# Tuning a nanobody against a Streptomyces cold-shock protein

The target is a cold-shock protein from Streptomyces, or possibly one domain of it. The site spans several β-strands, a short helix and the neighboring loops, with a mix of aromatic, polar and charged side chains.

Target sequence: MFNGTVQAFSSEKGYGYILPSAGGPEIIVHVSAILEGTCTELAAGQAVCFDVVQGQRGPQAERVQIR

Starting nanobody (VHH): QVQLQESGGGLVQPGGSLRLSCAASGFTFSSDSMYWVRQAPEKGLEWVSSISGSGRITHYKDSVKGRFTVSRDNAKNTLYLQMNSLKPEDAAQYYCAKNLWFAIDRDGLKLYVDYRGQGTQVTVSS

Structure prediction before any mutation:
Amino acid sequence: MFNGTVQAFSSEKGYGYILPSAGGPEIIVHVSAILEGTCTELAAGQAVCFDVVQGQRGPQAERVQIR
Amino acid sequence: QVQLQESGGGLVQPGGSLRLSCAASGFTFSSDSMYWVRQAPEKGLEWVSSISGSGRITHYKDSVKGRFTVSRDNAKNTLYLQMNSLKPEDAAQYYCAKNLWFAIDRDGLKLYVDYRGQGTQVTVSS
Repeated sequence: MFNGTVQAFSSEKGYGYILPSAGGPEIIVHVSAILEGTCTELAAGQAVCFDVVQGQRGPQAERVQIR
Repeated sequence: QVQLQESGGGLVQPGGSLRLSCAASGFTFSSDSMYWVRQAPEKGLEWVSSISGSGRITHYKDSVKGRFTVSRDNAKNTLYLQMNSLKPEDAAQYYCAKNLWFAIDRDGLKLYVDYRGQGTQVTVSS
């Protein structure tokens, strides 16, 4: 479980980026990665916690929760 | 093996409606989020809508909010997309999809899916 801040989010494209608090490159997050039952939207500036899942084409965030 | 089969596309006039269906098999449908994505000629895949496994959480791209409704019938292993007030910019090959990914390549950020069907064509013209 990682902590970070939502840097940008596009509701038209359904994705955004999280800047991990521990450093490193921004992680892609799709709106559908929000953990069910916590919230339904992401916006820039939100503090979040999340898991990172490694896909065939790189990492992305999963189980994202607003802190 | 995962199989997805889209249907319900066609030719409609601007302002018209279509209802797309997607028959799913080869996995526990009710456990997975599902997606509608679309592709116009010579364009990349574009996310349209998503729905949680239970059907309780839905999301839409802004340009289709209020016009499109995603739903699922977990007893029939079927995903739906009700499309109302169709516009020319909605014309595309529509796919239902499972496991959505994003990656940056030489041409910028691209959308990928692990599974999709052959798609169903939506054409909007007067």

Every structure and outcome here is a computational prediction, with no experimental check behind it. Each variant is built on and compared with the incumbent, meaning the best design so far. Changes are always in the binder, and target residues are labeled as such. Numbering is sequential along each chain and follows no antibody scheme.

## CDR2 and the flanks of CDR3

R56N shortens and neutralizes a CDR2 arginine that only grazes target E36. If I had to sum up the predicted effect in a word, it'd be neutral. The asparagine also just brushes that glutamate, so the arginine's charge probably contributes little in this setting. The starting design remains the incumbent.

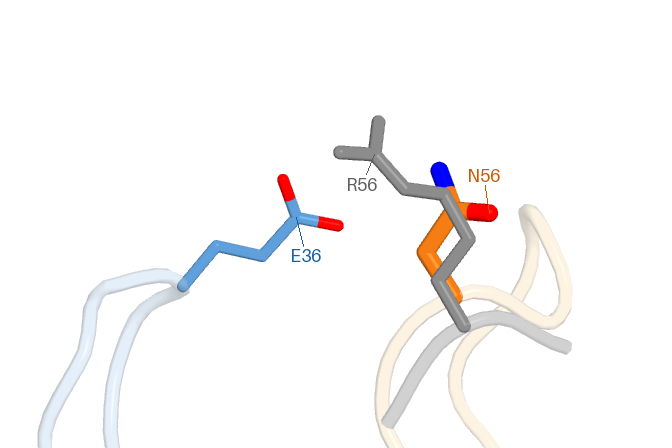
R56N beside target E36, with the old side chain in gray, the new one in orange and the target in blue. These views use one predicted model apiece and draw its polar contacts as dashes; some don't hold up in repeat predictions, and the text doesn't count them.

Y112F removes the hydroxyl from a CDR3 tyrosine lying against target R57. Following this change, the modelled complex shows essentially unchanged binding, and Y112 stays. Phenylalanine makes the same contact, which suggests that the hydroxyl is dispensable.

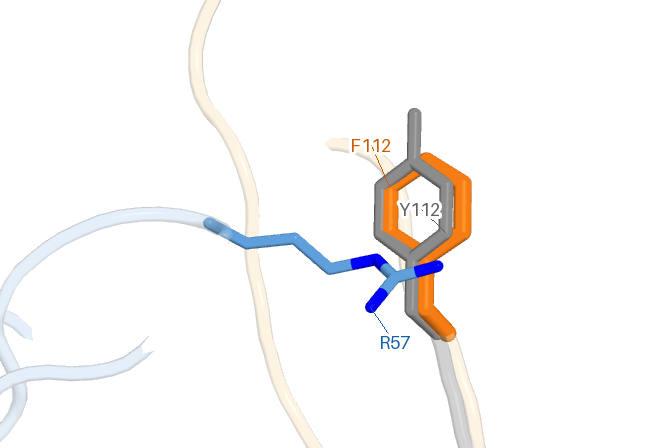
Y112F beside target R57.

H59Y enlarges a CDR2 histidine that rests against target V31 and T40 and hydrogen-bonds to the latter's backbone. The H59Y variant shows poorer predicted binding. It has no reliable pose to inspect, though a longer ring could plausibly struggle to reproduce that backbone bond.

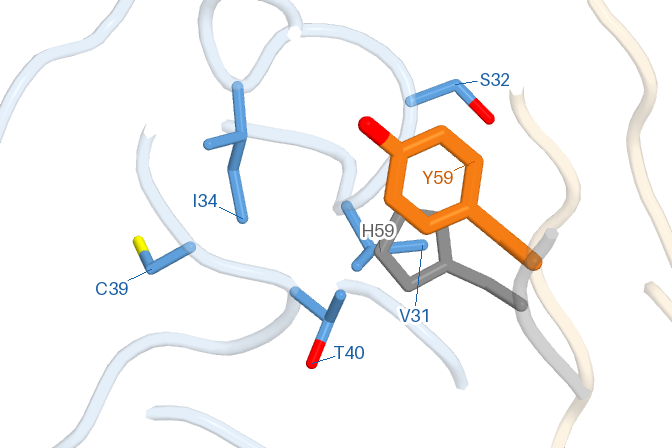
H59Y with target V31, S32, I34, C39 and T40.

S54T adds a methyl group to a CDR2 serine at the very edge of contact with target E36. Taken on its own, it appears binding-neutral in the prediction and is not kept. The threonine has no consistent partner on the target, as fits a peripheral position.

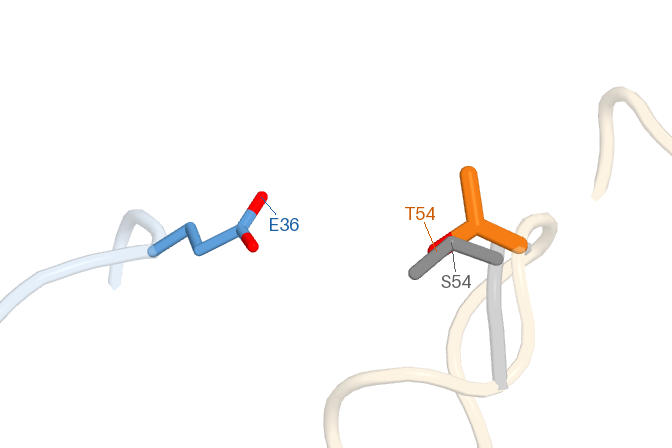
S54T near target E36.

L100D puts a carboxylate in place of a CDR3 leucine that leans on target H30 and hydrogen-bonds through its backbone to target Q60. Status of L100D: predicted affinity sharply diminished versus the incumbent. No dependable pose emerges. My inference is that the change both removes nonpolar packing and places a charge where shedding water is costly.

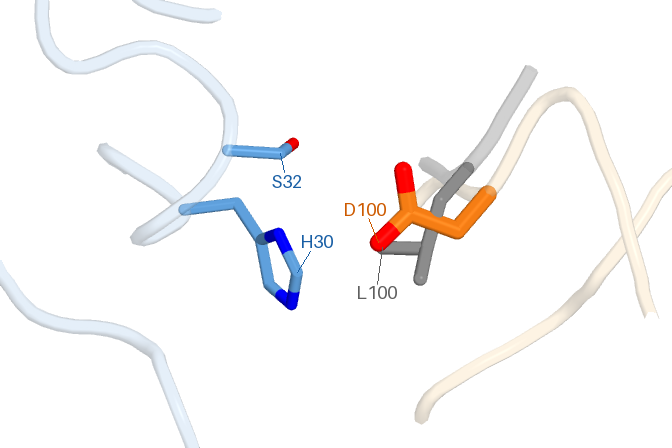
L100D with target H30 and S32.

H59Y/G108H again replaces the histidine next to target V31 and T40, and adds a side chain at a CDR3 glycine with no lasting target contact. In a word, the prediction is worse. Neither new residue can be placed with confidence. Since H59Y is unfavorable alone, this says little about G108H.

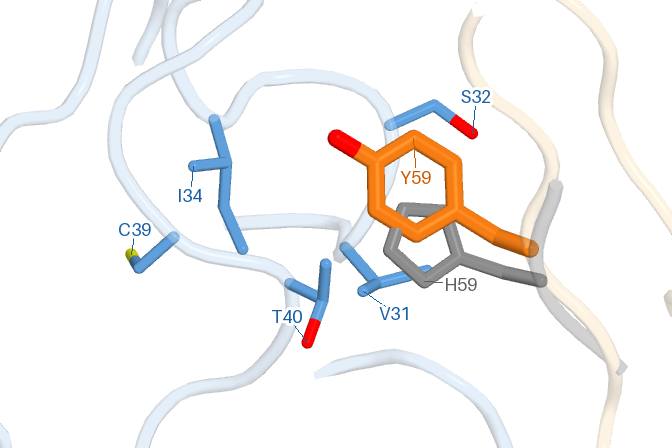
The H59Y change of the pair, with target V31, S32, I34, C39 and T40.

## CDR3 and the region around target R57

A103T/I104P changes two CDR3 neighbors: the alanine touches target R57, while the isoleucine has no steady partner on the target. Following this pair, the complex shows improved predicted binding, and the variant becomes the incumbent.

T103 still meets target R57, P104 stays off the target, and binder L109 gains contact with target Y17. Proline may stiffen the loop in a useful shape, or threonine may offer the arginine a better surface. The changes arrive together, so neither gets sole credit.

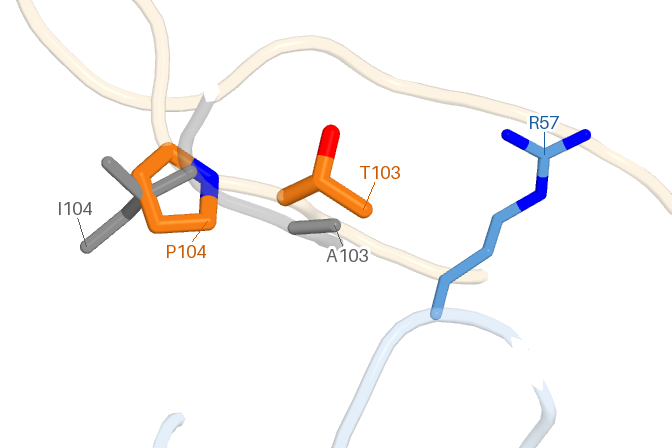
A103T/I104P with target R57.

W101S strips the large ring from a CDR3 tryptophan that now lies across target G55, R57 and Q60. The W101S variant shows poorer computed binding. Serine touches and hydrogen-bonds to target R57, but the other contacts go, as does the backbone bond from binder L100 to target Q60. A small polar group apparently cannot replace the indole's broad face.

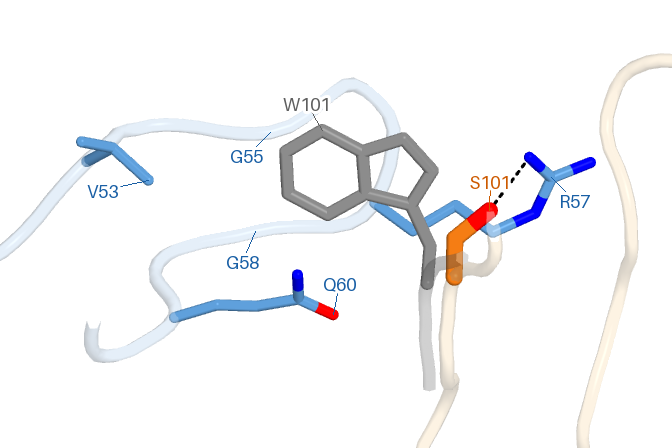
W101S with target V53, G55, R57, G58 and Q60.

W101Y/T103A puts a smaller aromatic in place of that tryptophan and returns the threonine beside target R57 to alanine. Taken as a pair, these changes appear to disfavor binding in the model.

Y101 only skims target Q56 and Q60, while A103 keeps the arginine contact. Binder Y35 gains packing with target H30, and binder S52 a hydrogen bond to target E36. However, binder D62 and L100 lose their bonds to target S11 and Q60, respectively, and binder F102 leaves target I28. The loop probably sits less snugly, though this variant cannot show which change is responsible.

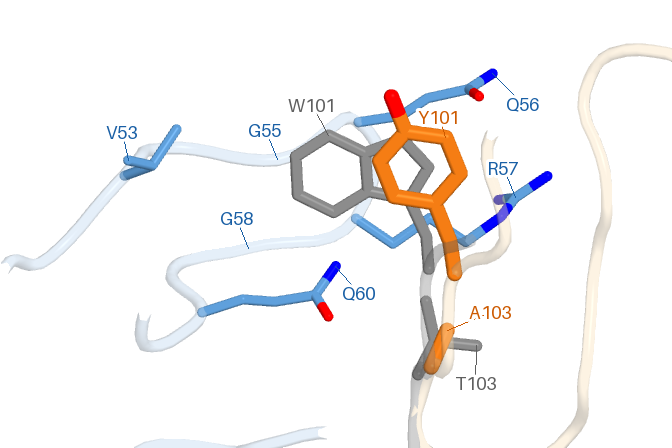
W101Y/T103A with target V53, G55, Q56, R57, G58 and Q60.

T103I/Y112P replaces two residues that both rest against target R57. Status of the pair: computed affinity diminished versus the incumbent. I103 hardly reaches the arginine, and P112 has no stable target contact. Farther away, binder Y35 lets go of target S32, and binder I57 of target E36. Lost packing around the arginine is a likely cause, perhaps compounded by proline reshaping the loop.

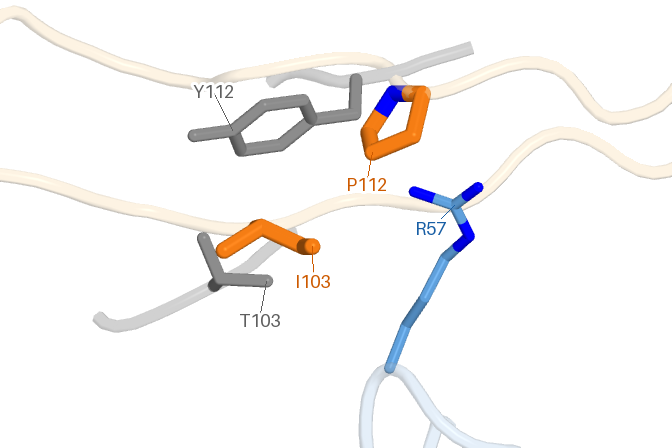
T103I/Y112P with target R57.

## Around the target helix and across CDR3

H59Y comes up again, now alongside T103 and P104, with the histidine still touching target V31 and bonding to the backbone of target T40. My one-word summary of the prediction is worse. This time there is a pose to read: tyrosine contacts target V31, S32 and T40 but lacks the hydrogen bond. Histidine's compact shape and bonding geometry seem to be worth more than extra surface.

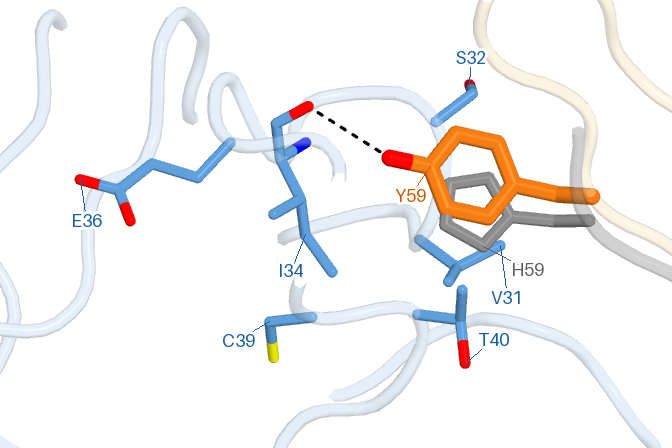
H59Y with target V31, S32, I34, E36, C39 and T40.

W101Y, now by itself, replaces the tryptophan spanning target G55, R57 and Q60. Following this change, the modelled complex shows impaired binding. Tyrosine makes only glancing contact with target Q56, R57 and Q60. Once more, binder L100 loses its bond to target Q60 and binder F102 its contact with target I28. These losses therefore do not require T103A, and the indole probably helps seat its neighbors.

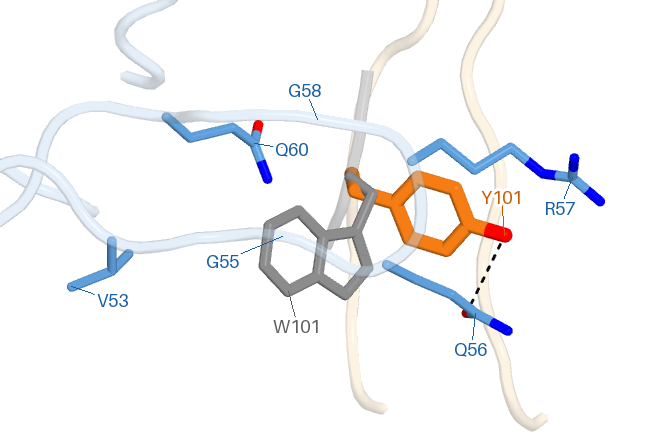
W101Y with target V53, G55, Q56, R57, G58 and Q60.

S50F introduces a bulky ring at a CDR2 serine that just reaches target S32. The S50F variant shows poorer binding in the prediction. Phenylalanine does settle against target S32, and binder Y35 picks up target H30. But binder W47 loses that same histidine, and binder D62 loses its bond to target S11. The ring seems to make room for itself at the expense of existing contacts.

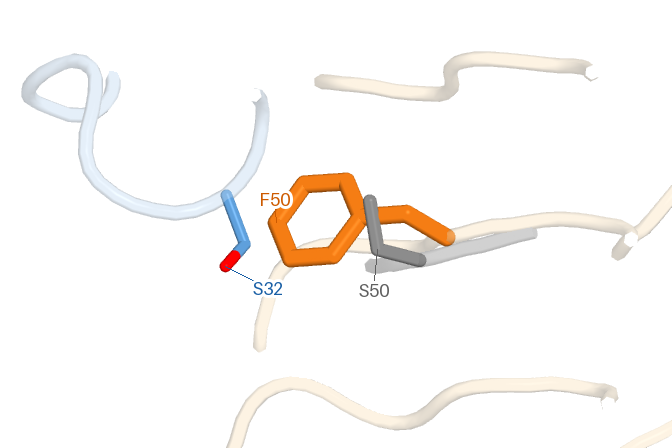
S50F beside target S32.

T103D/Y112D turns the threonine and tyrosine flanking target R57 into aspartates. Taken together, the changes are predicted to disfavor binding. Both aspartates touch the arginine and form salt bridges with it, so the contacts alone don't explain the result. The bridges may fail to repay the cost of desolvating the carboxylates and giving up an aromatic ring.

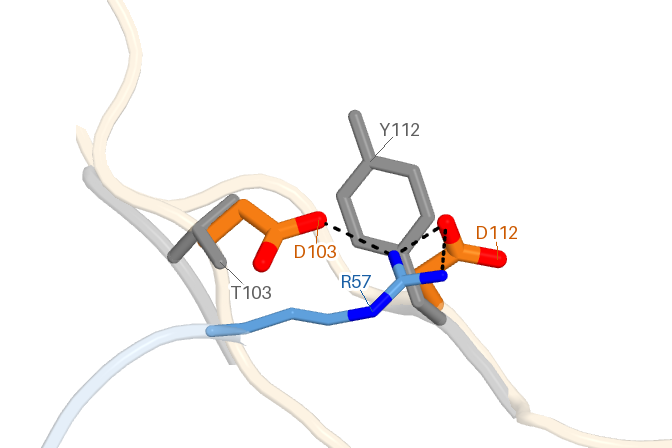
T103D/Y112D with target R57.

W101F/L109H alters both the tryptophan over target G55, R57 and Q60 and a leucine nestled against target Y15, Y17 and I28. The leucine's backbone also bonds to target Y15. Status of this variant: expected affinity lower than the incumbent's.

F101 scarcely meets target Q60. H109 keeps the leucine's packing partners and bonds to target Y17, but the backbone bond is gone. The smaller ring at 101 is a reasonable suspect given the other replacements there, while the effect of L109H alone is unknown.

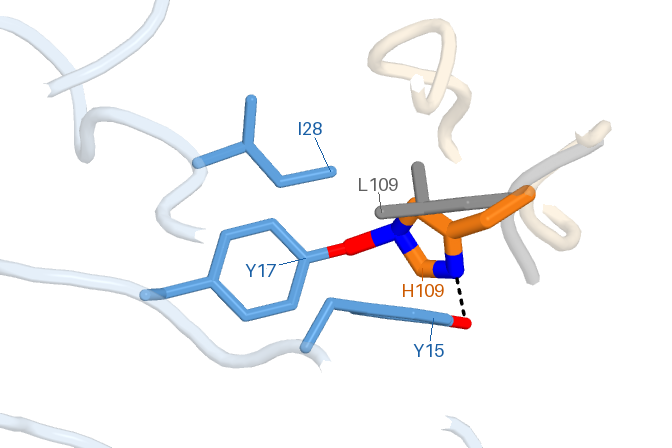
The L109H change of the pair, with target Y15, Y17 and I28.

## CDR1 and CDR2 near target S32 and E36

S33R places a long, positive side chain at a CDR1 serine that makes no regular contact with the target. If I had to sum up the prediction briefly, it'd be far better. The incumbent now carries S33R/A103T/I104P.

R33 lies against target S32, hydrogen-bonds to its backbone and forms a salt bridge with target E62. In CDR3, W101 gains target V53 and Q54, and F102 gains a backbone bond to target Q60, although L109 loses its bond to target Y15. Arginine likely works by reaching partners that serine cannot, with a charge that complements the glutamate.

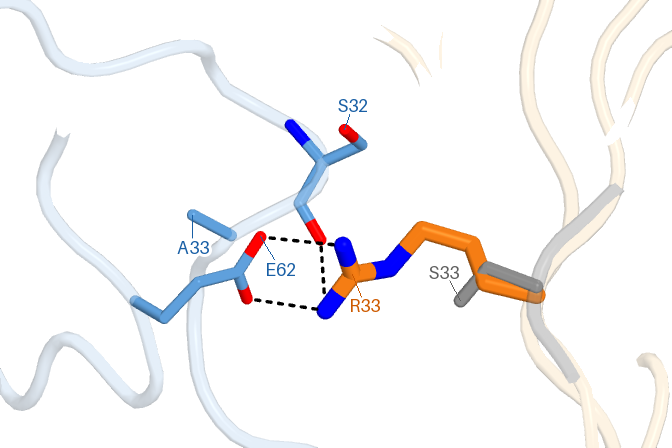
S33R with target S32, A33 and E62.

R33F/S50V swaps the arginine engaging target S32 and E62 for phenylalanine, and the serine grazing target S32 for valine. Following these changes, the complex shows severely impaired predicted binding. There is no trustworthy pose. Phenylalanine can supply neither the salt bridge nor the side-chain hydrogen bond, which is a plausible cause, but valine may contribute too.

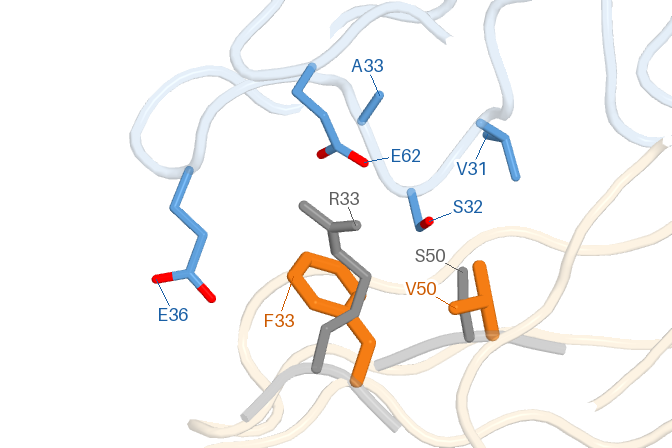
R33F/S50V with target V31, S32, A33, E36 and E62.

I57L moves the branch point of a CDR2 side chain resting on target E36 and T40. The I57L variant shows better computed binding and becomes the incumbent. Leucine keeps the same partners, while binder S52 gains a hydrogen bond to target E36. The different shape may let that glutamate settle more favorably against CDR2.

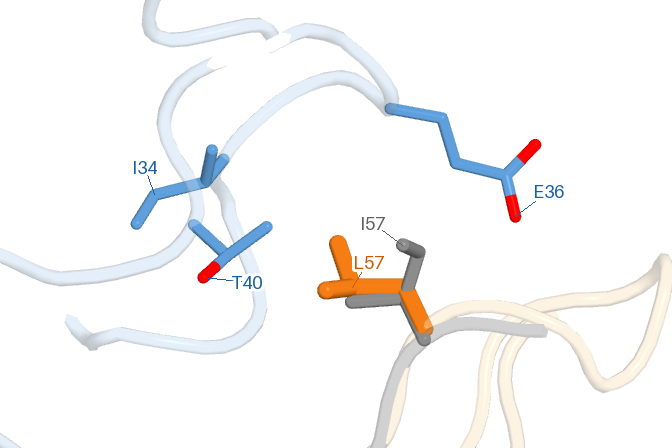
I57L with target I34, E36 and T40.

H59W puts an indole in place of the histidine that touches target V31 and bonds to the backbone of target T40. Taken on its own, it appears to disfavor binding in the model.

Tryptophan bonds to the backbones of target V31 and T40 and lies against target V31 and S32. Meanwhile, binder Y35 loses its hold on target S32, and binder D62 its packing with target E12. A backbone bond is evidently not enough. Tyrosine and tryptophan are both larger than histidine, so excess bulk could explain both results.

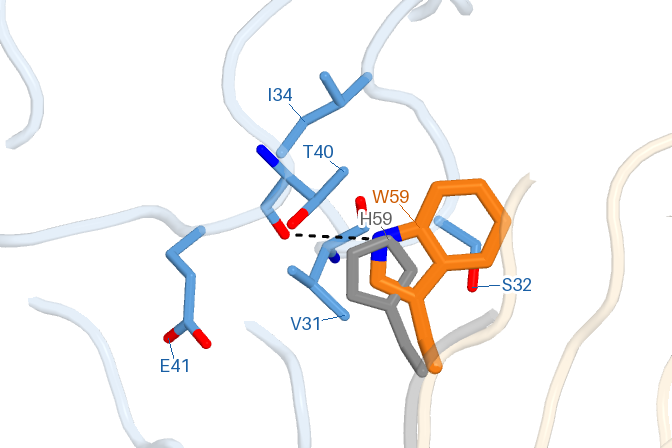
H59W with target V31, S32, I34, T40 and E41.

## The whole interface

The best design overall is S33R/I57L/A103T/I104P. It is predicted to bind far better than the start, and its interface is modelled with confidence.

Final sequence: QVQLQESGGGLVQPGGSLRLSCAASGFTFSSDRMYWVRQAPEKGLEWVSSISGSGRLTHYKDSVKGRFTVSRDNAKNTLYLQMNSLKPEDAAQYYCAKNLWFTPDRDGLKLYVDYRGQGTQVTVSS

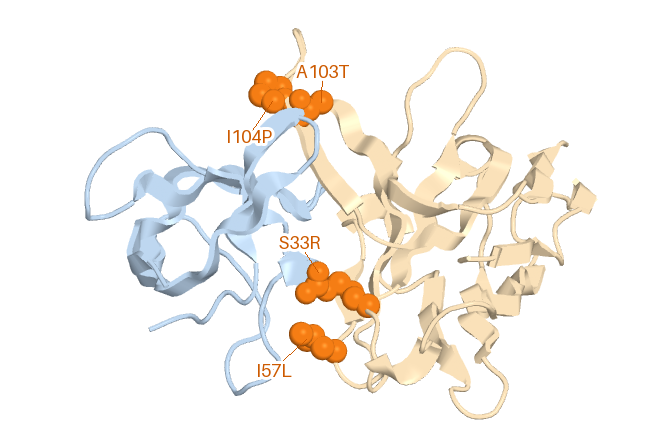
The final complex, with the target in pale blue, the binder in pale orange and the side chains that differ from the start as orange spheres.

So what does this target want from a binder? In CDR3, the predictions favor broad nonpolar surfaces: L100 on target H30, W101 across target V53 to G55 and Q60, and F102 and L109 on target Y15 and I28. They also favor T103 and P104 as a pair, and accept either tyrosine or phenylalanine at 112 beside target R57.

In CDR1 and CDR2, they favor arginine at 33 to reach target E62, leucine over isoleucine at 57, and a compact histidine at 59 for the backbone of target T40. In the final model, binder Y35 bonds to target S32, and binder S52, S54 and R56 give target E36 polar partners. The framework takes part too, with W47 against target K13, G14, H30 and V31, and K61, D62 and S63 around target E12, though no variant tests those positions.

The predictions argue against aspartate at binder position 100, smaller side chains at 101, bulky rings at 50 or 59, and paired aspartates around target R57. They favor adding contacts where the existing interface largely survives, since a new hydrogen bond or salt bridge often fails to make up for what it displaces.